The starting design was a nanobody directed at a bacterial muconolactone isomerase domain-containing protein.

Target sequence: MQLMIVGEHELGRWKEIREKVSRIFNQPPPGVRILHRYATLNGNLTFAIIEAEREEEVAKLMTELSAMSRYTVYPIYEVGEREQAEVVKEESFDSMHGPI

Starting nanobody: QVQLQESGGGLVQAGGSLRLSCAASGRTGIISTMGWFRQAPGKEREFVTAIVTIGGSTNYADSVKGRFTISRDNAKNTAYLQMNSLKPEDTAVYYCAGTKYWDTTLSEDYAYWGQGTQVTVSS

Computed backbone of the complex, before any changes:
């Protein structure tokens, strides 16, 4: 499953935590792969795209990150990858956001 | 937007059990964490428990650990709070709440709130 991790940081918070956050992403839980990481120039938002085999390992990563700032997780899929026509299951989207 | 509706409150004797439900409707896909807060007369609203939507990790206030259990039914967009070994000090209005943020216990991080359901525990 592919996920977008969005961090929302109060003014100056990203500067304080970015090295610790980078260390966490450099040693991710087993079965978690970090595809891309970005920050806005003023550091108020950060983005990470990850690939994960199990929700349990996502929860481990997110517990560490959430101790330092505010994070939201979105299930995503790549738009336009027709040759890789991965099954985007309604269950997978519902499971990640949960039936609410 | 997102609507939350609690049910299952009522009057119960000390030592008894109740199960609360929180049904979510609307644009529910933006919720990463569902939680329960409670407010007793004359007190500030306090965190009780929360569950994250991905992986199902839970968090409990110390005062309820071992007695309360939070769970989710993914198919019904519903969170449940099983309350066992109830004490008179558990008497409060219980609020279901939702947030886009991962696993937070701070009430100010929760954007969506139910209207509350009364739980009364008699001695």

Numbering is sequential along each chain, not by an antibody scheme. All structures and outcomes here were computed from models of the interface, not measured.

The nanobody lay across a helix and neighbouring strands of the target. In CDR3, K100 and Y101 engaged target E8, Y101 and D109 met target R70, and W102 rested against the helix while pairing its backbone with target Y71. In CDR2, I54 and G55 sat by target E55. CDR1 and the framework touched the target's C-terminal P99 and I100.

## Mutant 1: S57I

S57I, in CDR2, made predicted binding stronger. Serine had only grazed A59 on the target helix, whereas isoleucine packed against it, as suits a nonpolar side chain facing a methyl group. The pose also shifted, and binder S32 gained a hydrogen bond to the target's V73 backbone, so the benefit may not have been purely local. This mutant became the parent sequence.

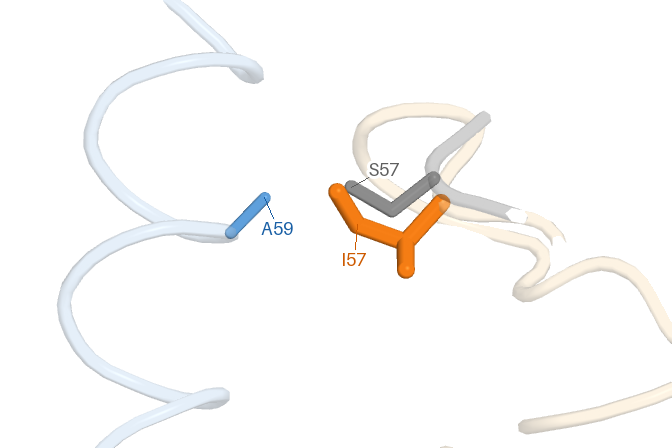
S57I beside target A59, with the old side chain gray, the new one orange and target residues blue. These views use one predicted model apiece and draw its polar contacts as dashes; some don't hold up in repeat predictions, and the text doesn't count them.

## Mutant 2: I57V and Y101M

With I57V in CDR2 and Y101M in CDR3, predicted binding was much weaker. I57 had packed on target A59, while Y101 had hydrogen-bonded to target E8 and lain against E8 and R70. Valine is shorter and methionine lacks the ring and hydroxyl, but the mutant could not be placed reliably, and neither mutation could be singled out.

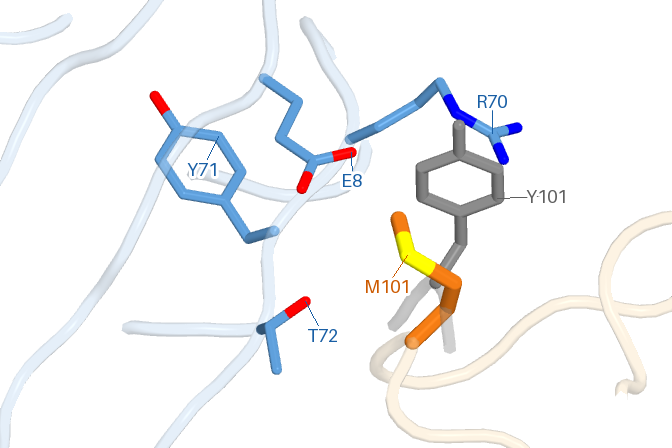
Y101M with target E8, R70, Y71 and T72.

## Mutant 3: I54K

Predicted binding fell sharply with I54K in CDR2. Isoleucine had packed against E55 and V58 of the target helix, and no dependable pose emerged for lysine. Despite the nearby glutamate, this site probably needed compact nonpolar bulk more than a positive charge.

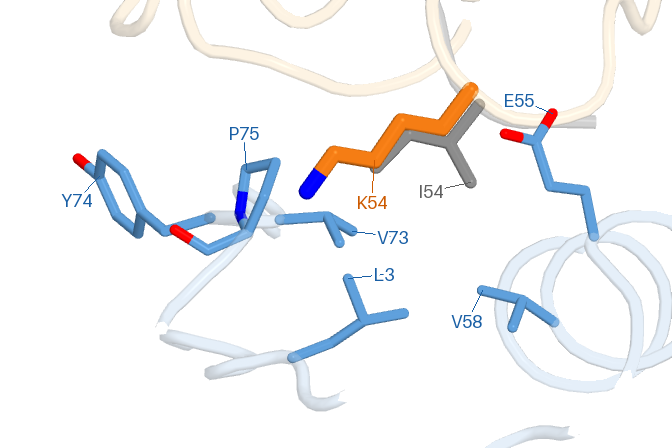
I54K laid onto the parent's pose, near target E55, V58 and V73.

## Mutant 4: S32N

The CDR1 mutation S32N gave much stronger predicted binding. Like serine, asparagine hydrogen-bonded to the backbone of target V73, but it also packed against T72 and V73. Its longer reach apparently let it fill space while still satisfying the strand's polar backbone. Binder D109 also gained packing on target R70. The mutation was carried forward.

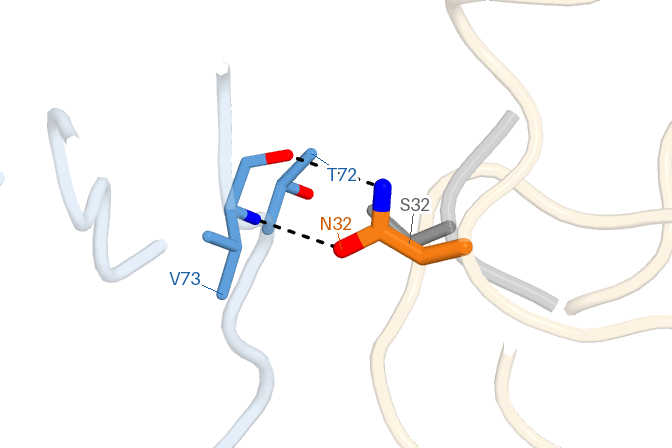
S32N with target T72 and V73.

## Mutant 5: I30R and W102F

Combining I30R in CDR1 with W102F in CDR3 left predicted binding far weaker. I30 had packed on target Y74, whereas arginine found no stable partner. Phenylalanine kept tryptophan's packing on target A59 and M62 and its backbone pairing with Y71, but the smaller ring no longer packed on S66 or V73, although its backbone hydrogen-bonded to S66. Binder N32 also lost its packing on target T72. Either mutation could have been responsible.

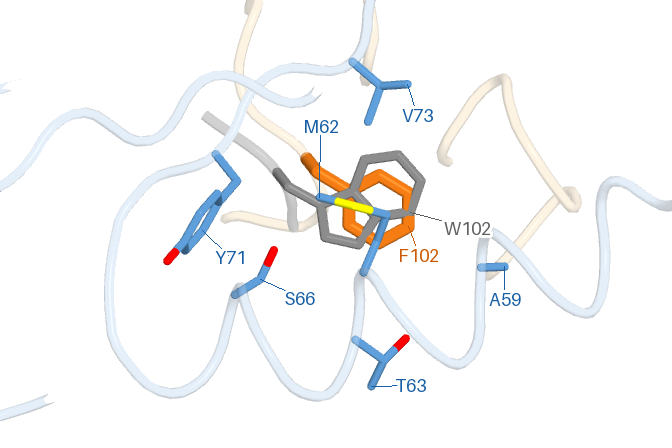
W102F among target A59, M62, T63, S66, Y71 and V73.

## Mutant 6: N32G

N32G weakened predicted binding. Without a side chain, this CDR1 position lost both its packing on target T72 and V73 and its hydrogen bond to V73, a likely cause of the decline. Binder K100 also exchanged its backbone hydrogen bond to T72 for packing.

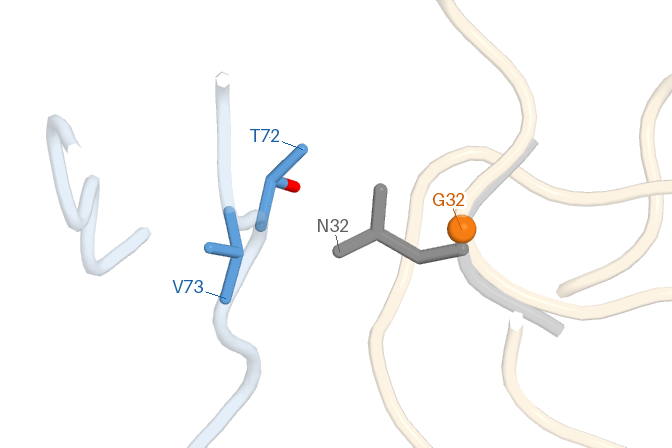
N32G with target T72 and V73.

## Mutant 7: N32Y

Predicted binding was far weaker with N32Y. Asparagine had fitted against target T72 and V73, but the tyrosine mutant had no trustworthy pose. The ring may have been too large for the space beside the strand.

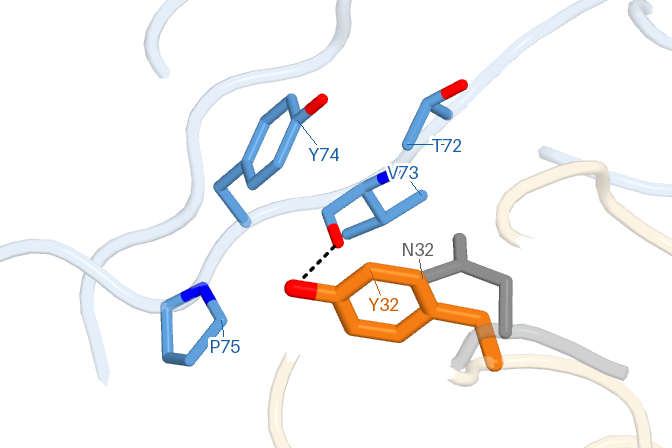
N32Y near target T72, V73, Y74 and P75.

## Mutant 8: G55R

G55R, in CDR2, brought a large loss of predicted binding. Glycine had hydrogen-bonded through its backbone to target E55. Arginine might in principle pair with that glutamate, yet no convincing pose was found. It may have crowded the helix or disfavoured a loop shape that glycine allowed.

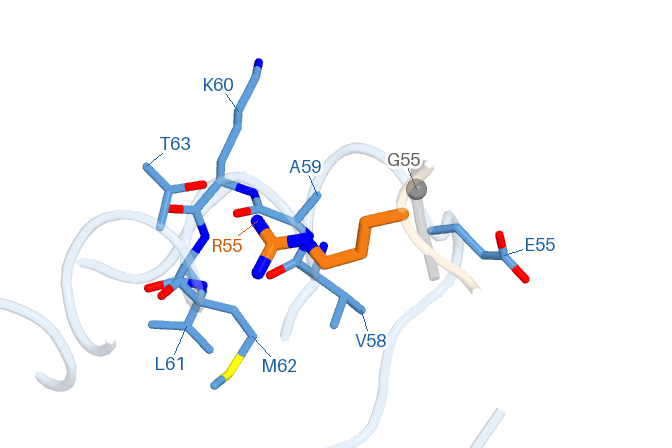
G55R laid onto the parent's pose, near target E55, V58, A59 and M62.

## Mutant 9: N32L

With N32L, predicted binding became much weaker. Leucine, close to asparagine in size, still packed on target T72 and V73, but its nonpolar side chain could not hydrogen-bond to the V73 backbone. Binder K100 gained packing on T72, which evidently did not compensate for leaving that backbone without its partner.

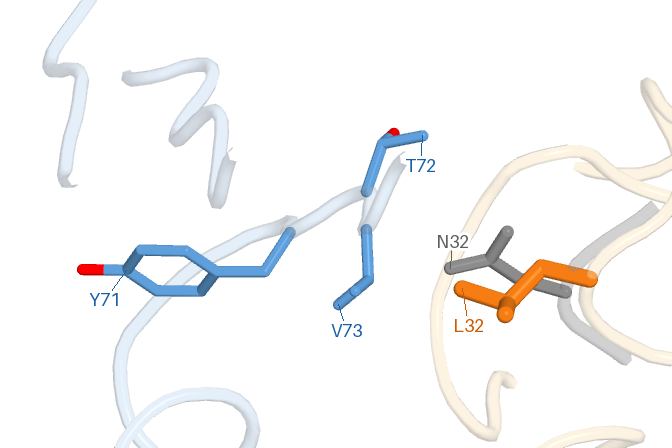
N32L with target Y71, T72 and V73.

## Mutant 10: N32I

N32I made predicted binding far weaker. Isoleucine only brushed target V73, giving up asparagine's packing and hydrogen bond, and binder K100 lost its backbone bond to target T72. A nonpolar side chain branching close to the backbone seemed a poor fit here.

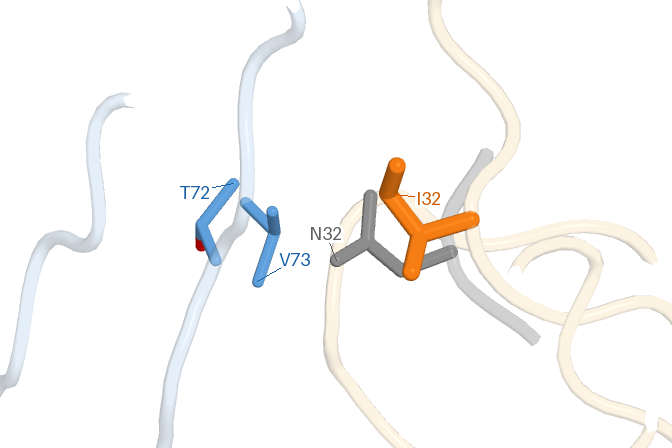
N32I with target T72 and V73.

## Mutant 11: K100N and D109S

Together, the CDR3 mutations K100N and D109S greatly weakened predicted binding. N100 kept the backbone hydrogen bond to target T72 but lost lysine's salt bridge with E8. S109 scarcely reached target R70, where aspartate had packed and formed a salt bridge. Binder W102 gained packing on target Y71, but the lost charge pairing probably mattered more. The share of each mutation remained unknown.

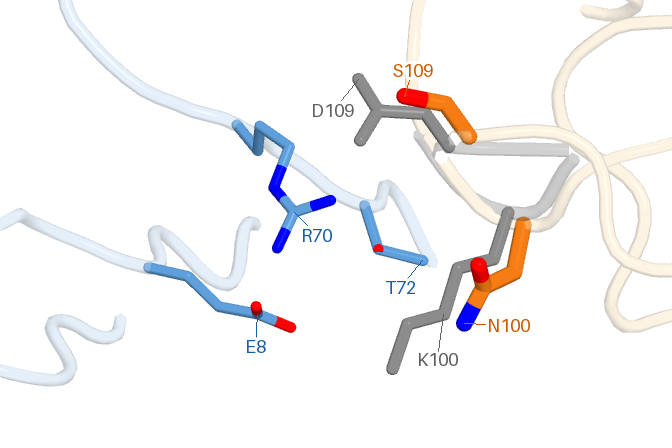
K100N and D109S with target E8, R70 and T72.

## Mutant 12: I31L and D103G

Predicted binding grew stronger with I31L in CDR1 and D103G in CDR3. Neither position held a lasting target contact before or after, but binder W102 gained packing on target T63. A glycine next door may have let the tryptophan settle against the helix, although the contacts did not show which mutation helped. Both entered the parent sequence.

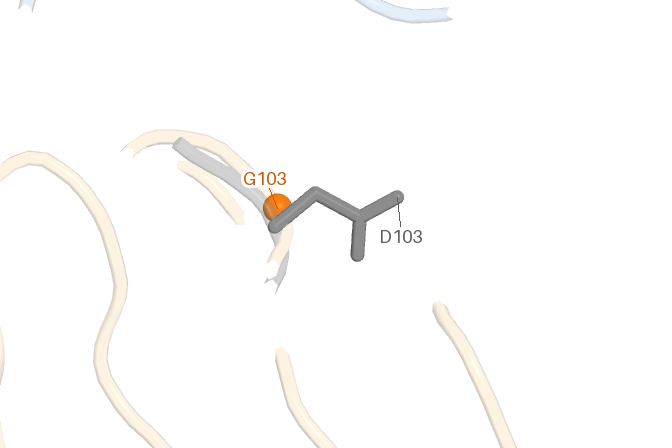
D103G, with no target residue close enough to be drawn.

## Mutant 13: N32D

N32D led to much weaker predicted binding. Aspartate retained a hydrogen bond to the target's V73 backbone but lost the packing on T72 and V73. Though shaped much like asparagine, it is charged and lacks a side-chain hydrogen donor, and may have been costly to shield from water.

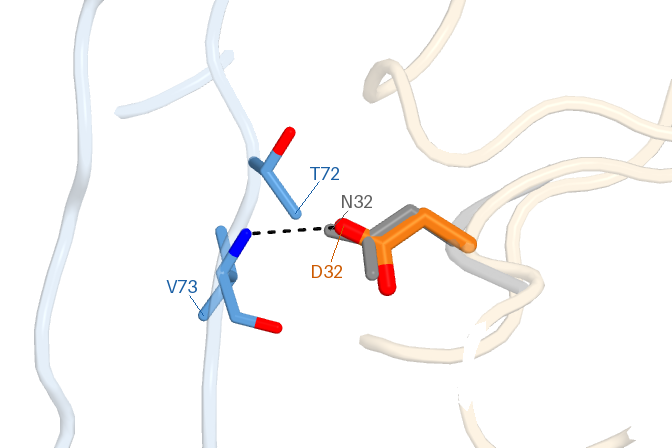
N32D with target T72 and V73.

## Mutant 14: L106D

L106D, in CDR3, left predicted binding essentially unchanged. Leucine had made no consistent target contact, while aspartate formed a salt bridge with target R70. That arginine was already paired with binder D109, so another acid may have added little. The mutation was not kept.

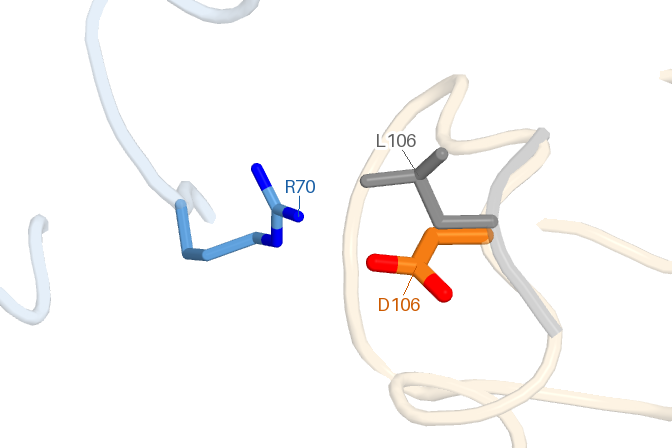
L106D with target R70.

## Mutant 15: N32L

In the parent sequence that now carried L31 and G103, N32L made predicted binding much weaker. The pose shifted, and leucine only skimmed target Y71, T72 and V73. Asparagine's hydrogen bond was missing, as in mutant 9, and this time its packing was lost too.

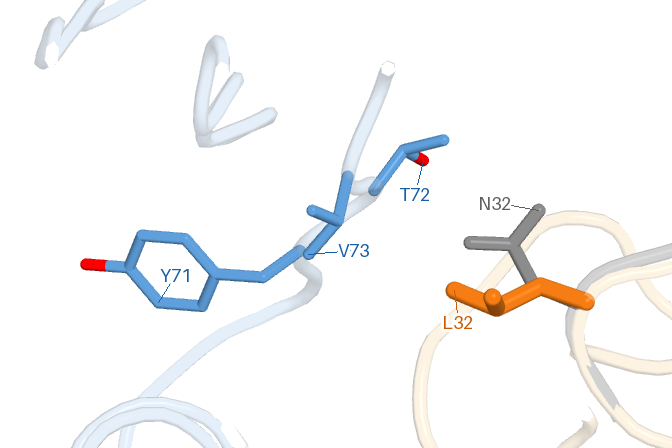
N32L with target Y71, T72 and V73, the parent laid onto the mutant's pose.

## Mutant 16: N32S and L106P

Predicted binding was weaker with N32S in CDR1 and L106P in CDR3. Serine kept the hydrogen bond to the target's V73 backbone but not the packing on T72 and V73. Proline lightly touched target R70, where leucine had no regular contact, and binder I54 stopped packing on V73. Mutant 4 suggested that the return to serine contributed, though proline's effect was not isolated.

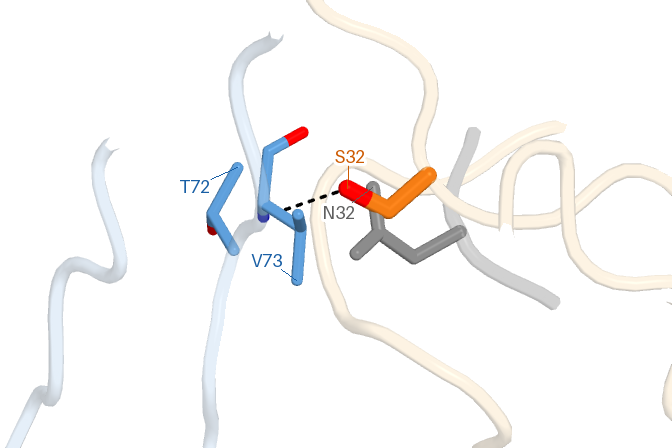
N32S with target T72 and V73.

## Mutant 17: I30L and Y101D

I30L in CDR1 with Y101D in CDR3 gave far weaker predicted binding, and no credible pose. I30 had no persistent target contact in this parent, whereas Y101 packed on target E8 and R70 and hydrogen-bonded to E8. Removing the ring and putting an acid near E8 was the likelier cause, but the mutations were not tested separately.

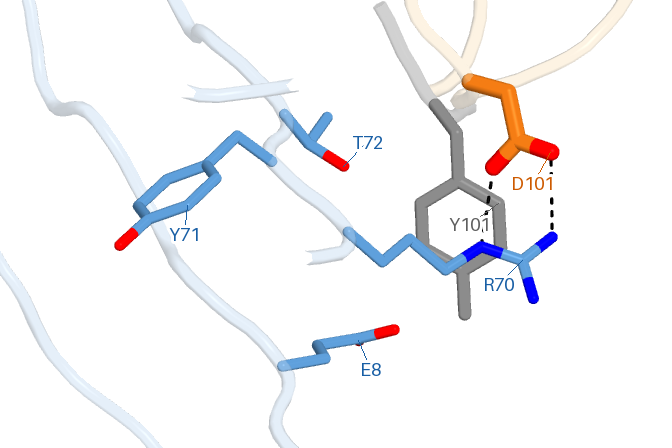
Y101D with target E8, R70, Y71 and T72.

## What the target wants from a binder

The best design was mutant 12, carrying I31L, S32N, S57I and D103G. Its predicted binding was much stronger than the starting nanobody's, and its interface was modelled with confidence.

Final nanobody: QVQLQESGGGLVQAGGSLRLSCAASGRTGILNTMGWFRQAPGKEREFVTAIVTIGGITNYADSVKGRFTISRDNAKNTAYLQMNSLKPEDTAVYYCAGTKYWGTTLSEDYAYWGQGTQVTVSS

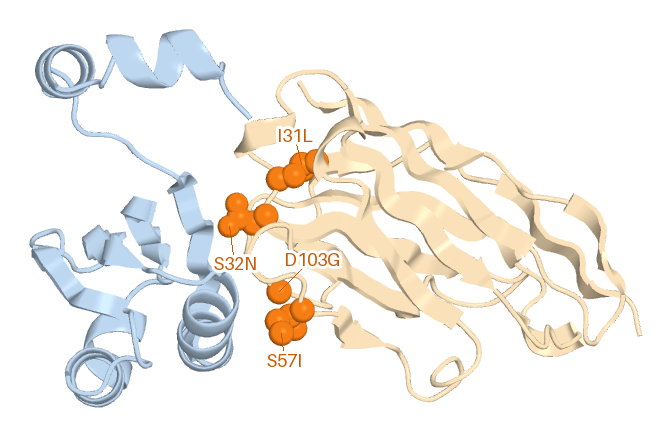
The final complex, with the target pale blue, the binder pale orange and side chains that differ from the start as orange spheres.

Along the target strand, the predictions favoured asparagine at binder position 32, a neutral side chain that both packed on T72 and V73 and hydrogen-bonded to the V73 backbone. Against the target helix, they favoured nonpolar I54 and I57, with glycine at 55 bonding through its backbone to E55.

In CDR3, the favoured arrangement had W102 on target A59, M62 and T63, with backbone bonds to S66 and Y71. K100 and D109 matched the charges of target E8 and R70, and Y101 lay against both. These residues were only changed alongside others, so their individual importance was less certain, as was that of L31 and G103.

The predictions argued against nonpolar, bulky, acidic or very small residues at 32, and against long, positively charged side chains at 54 and 55. An extra salt bridge to target R70 brought no predicted gain.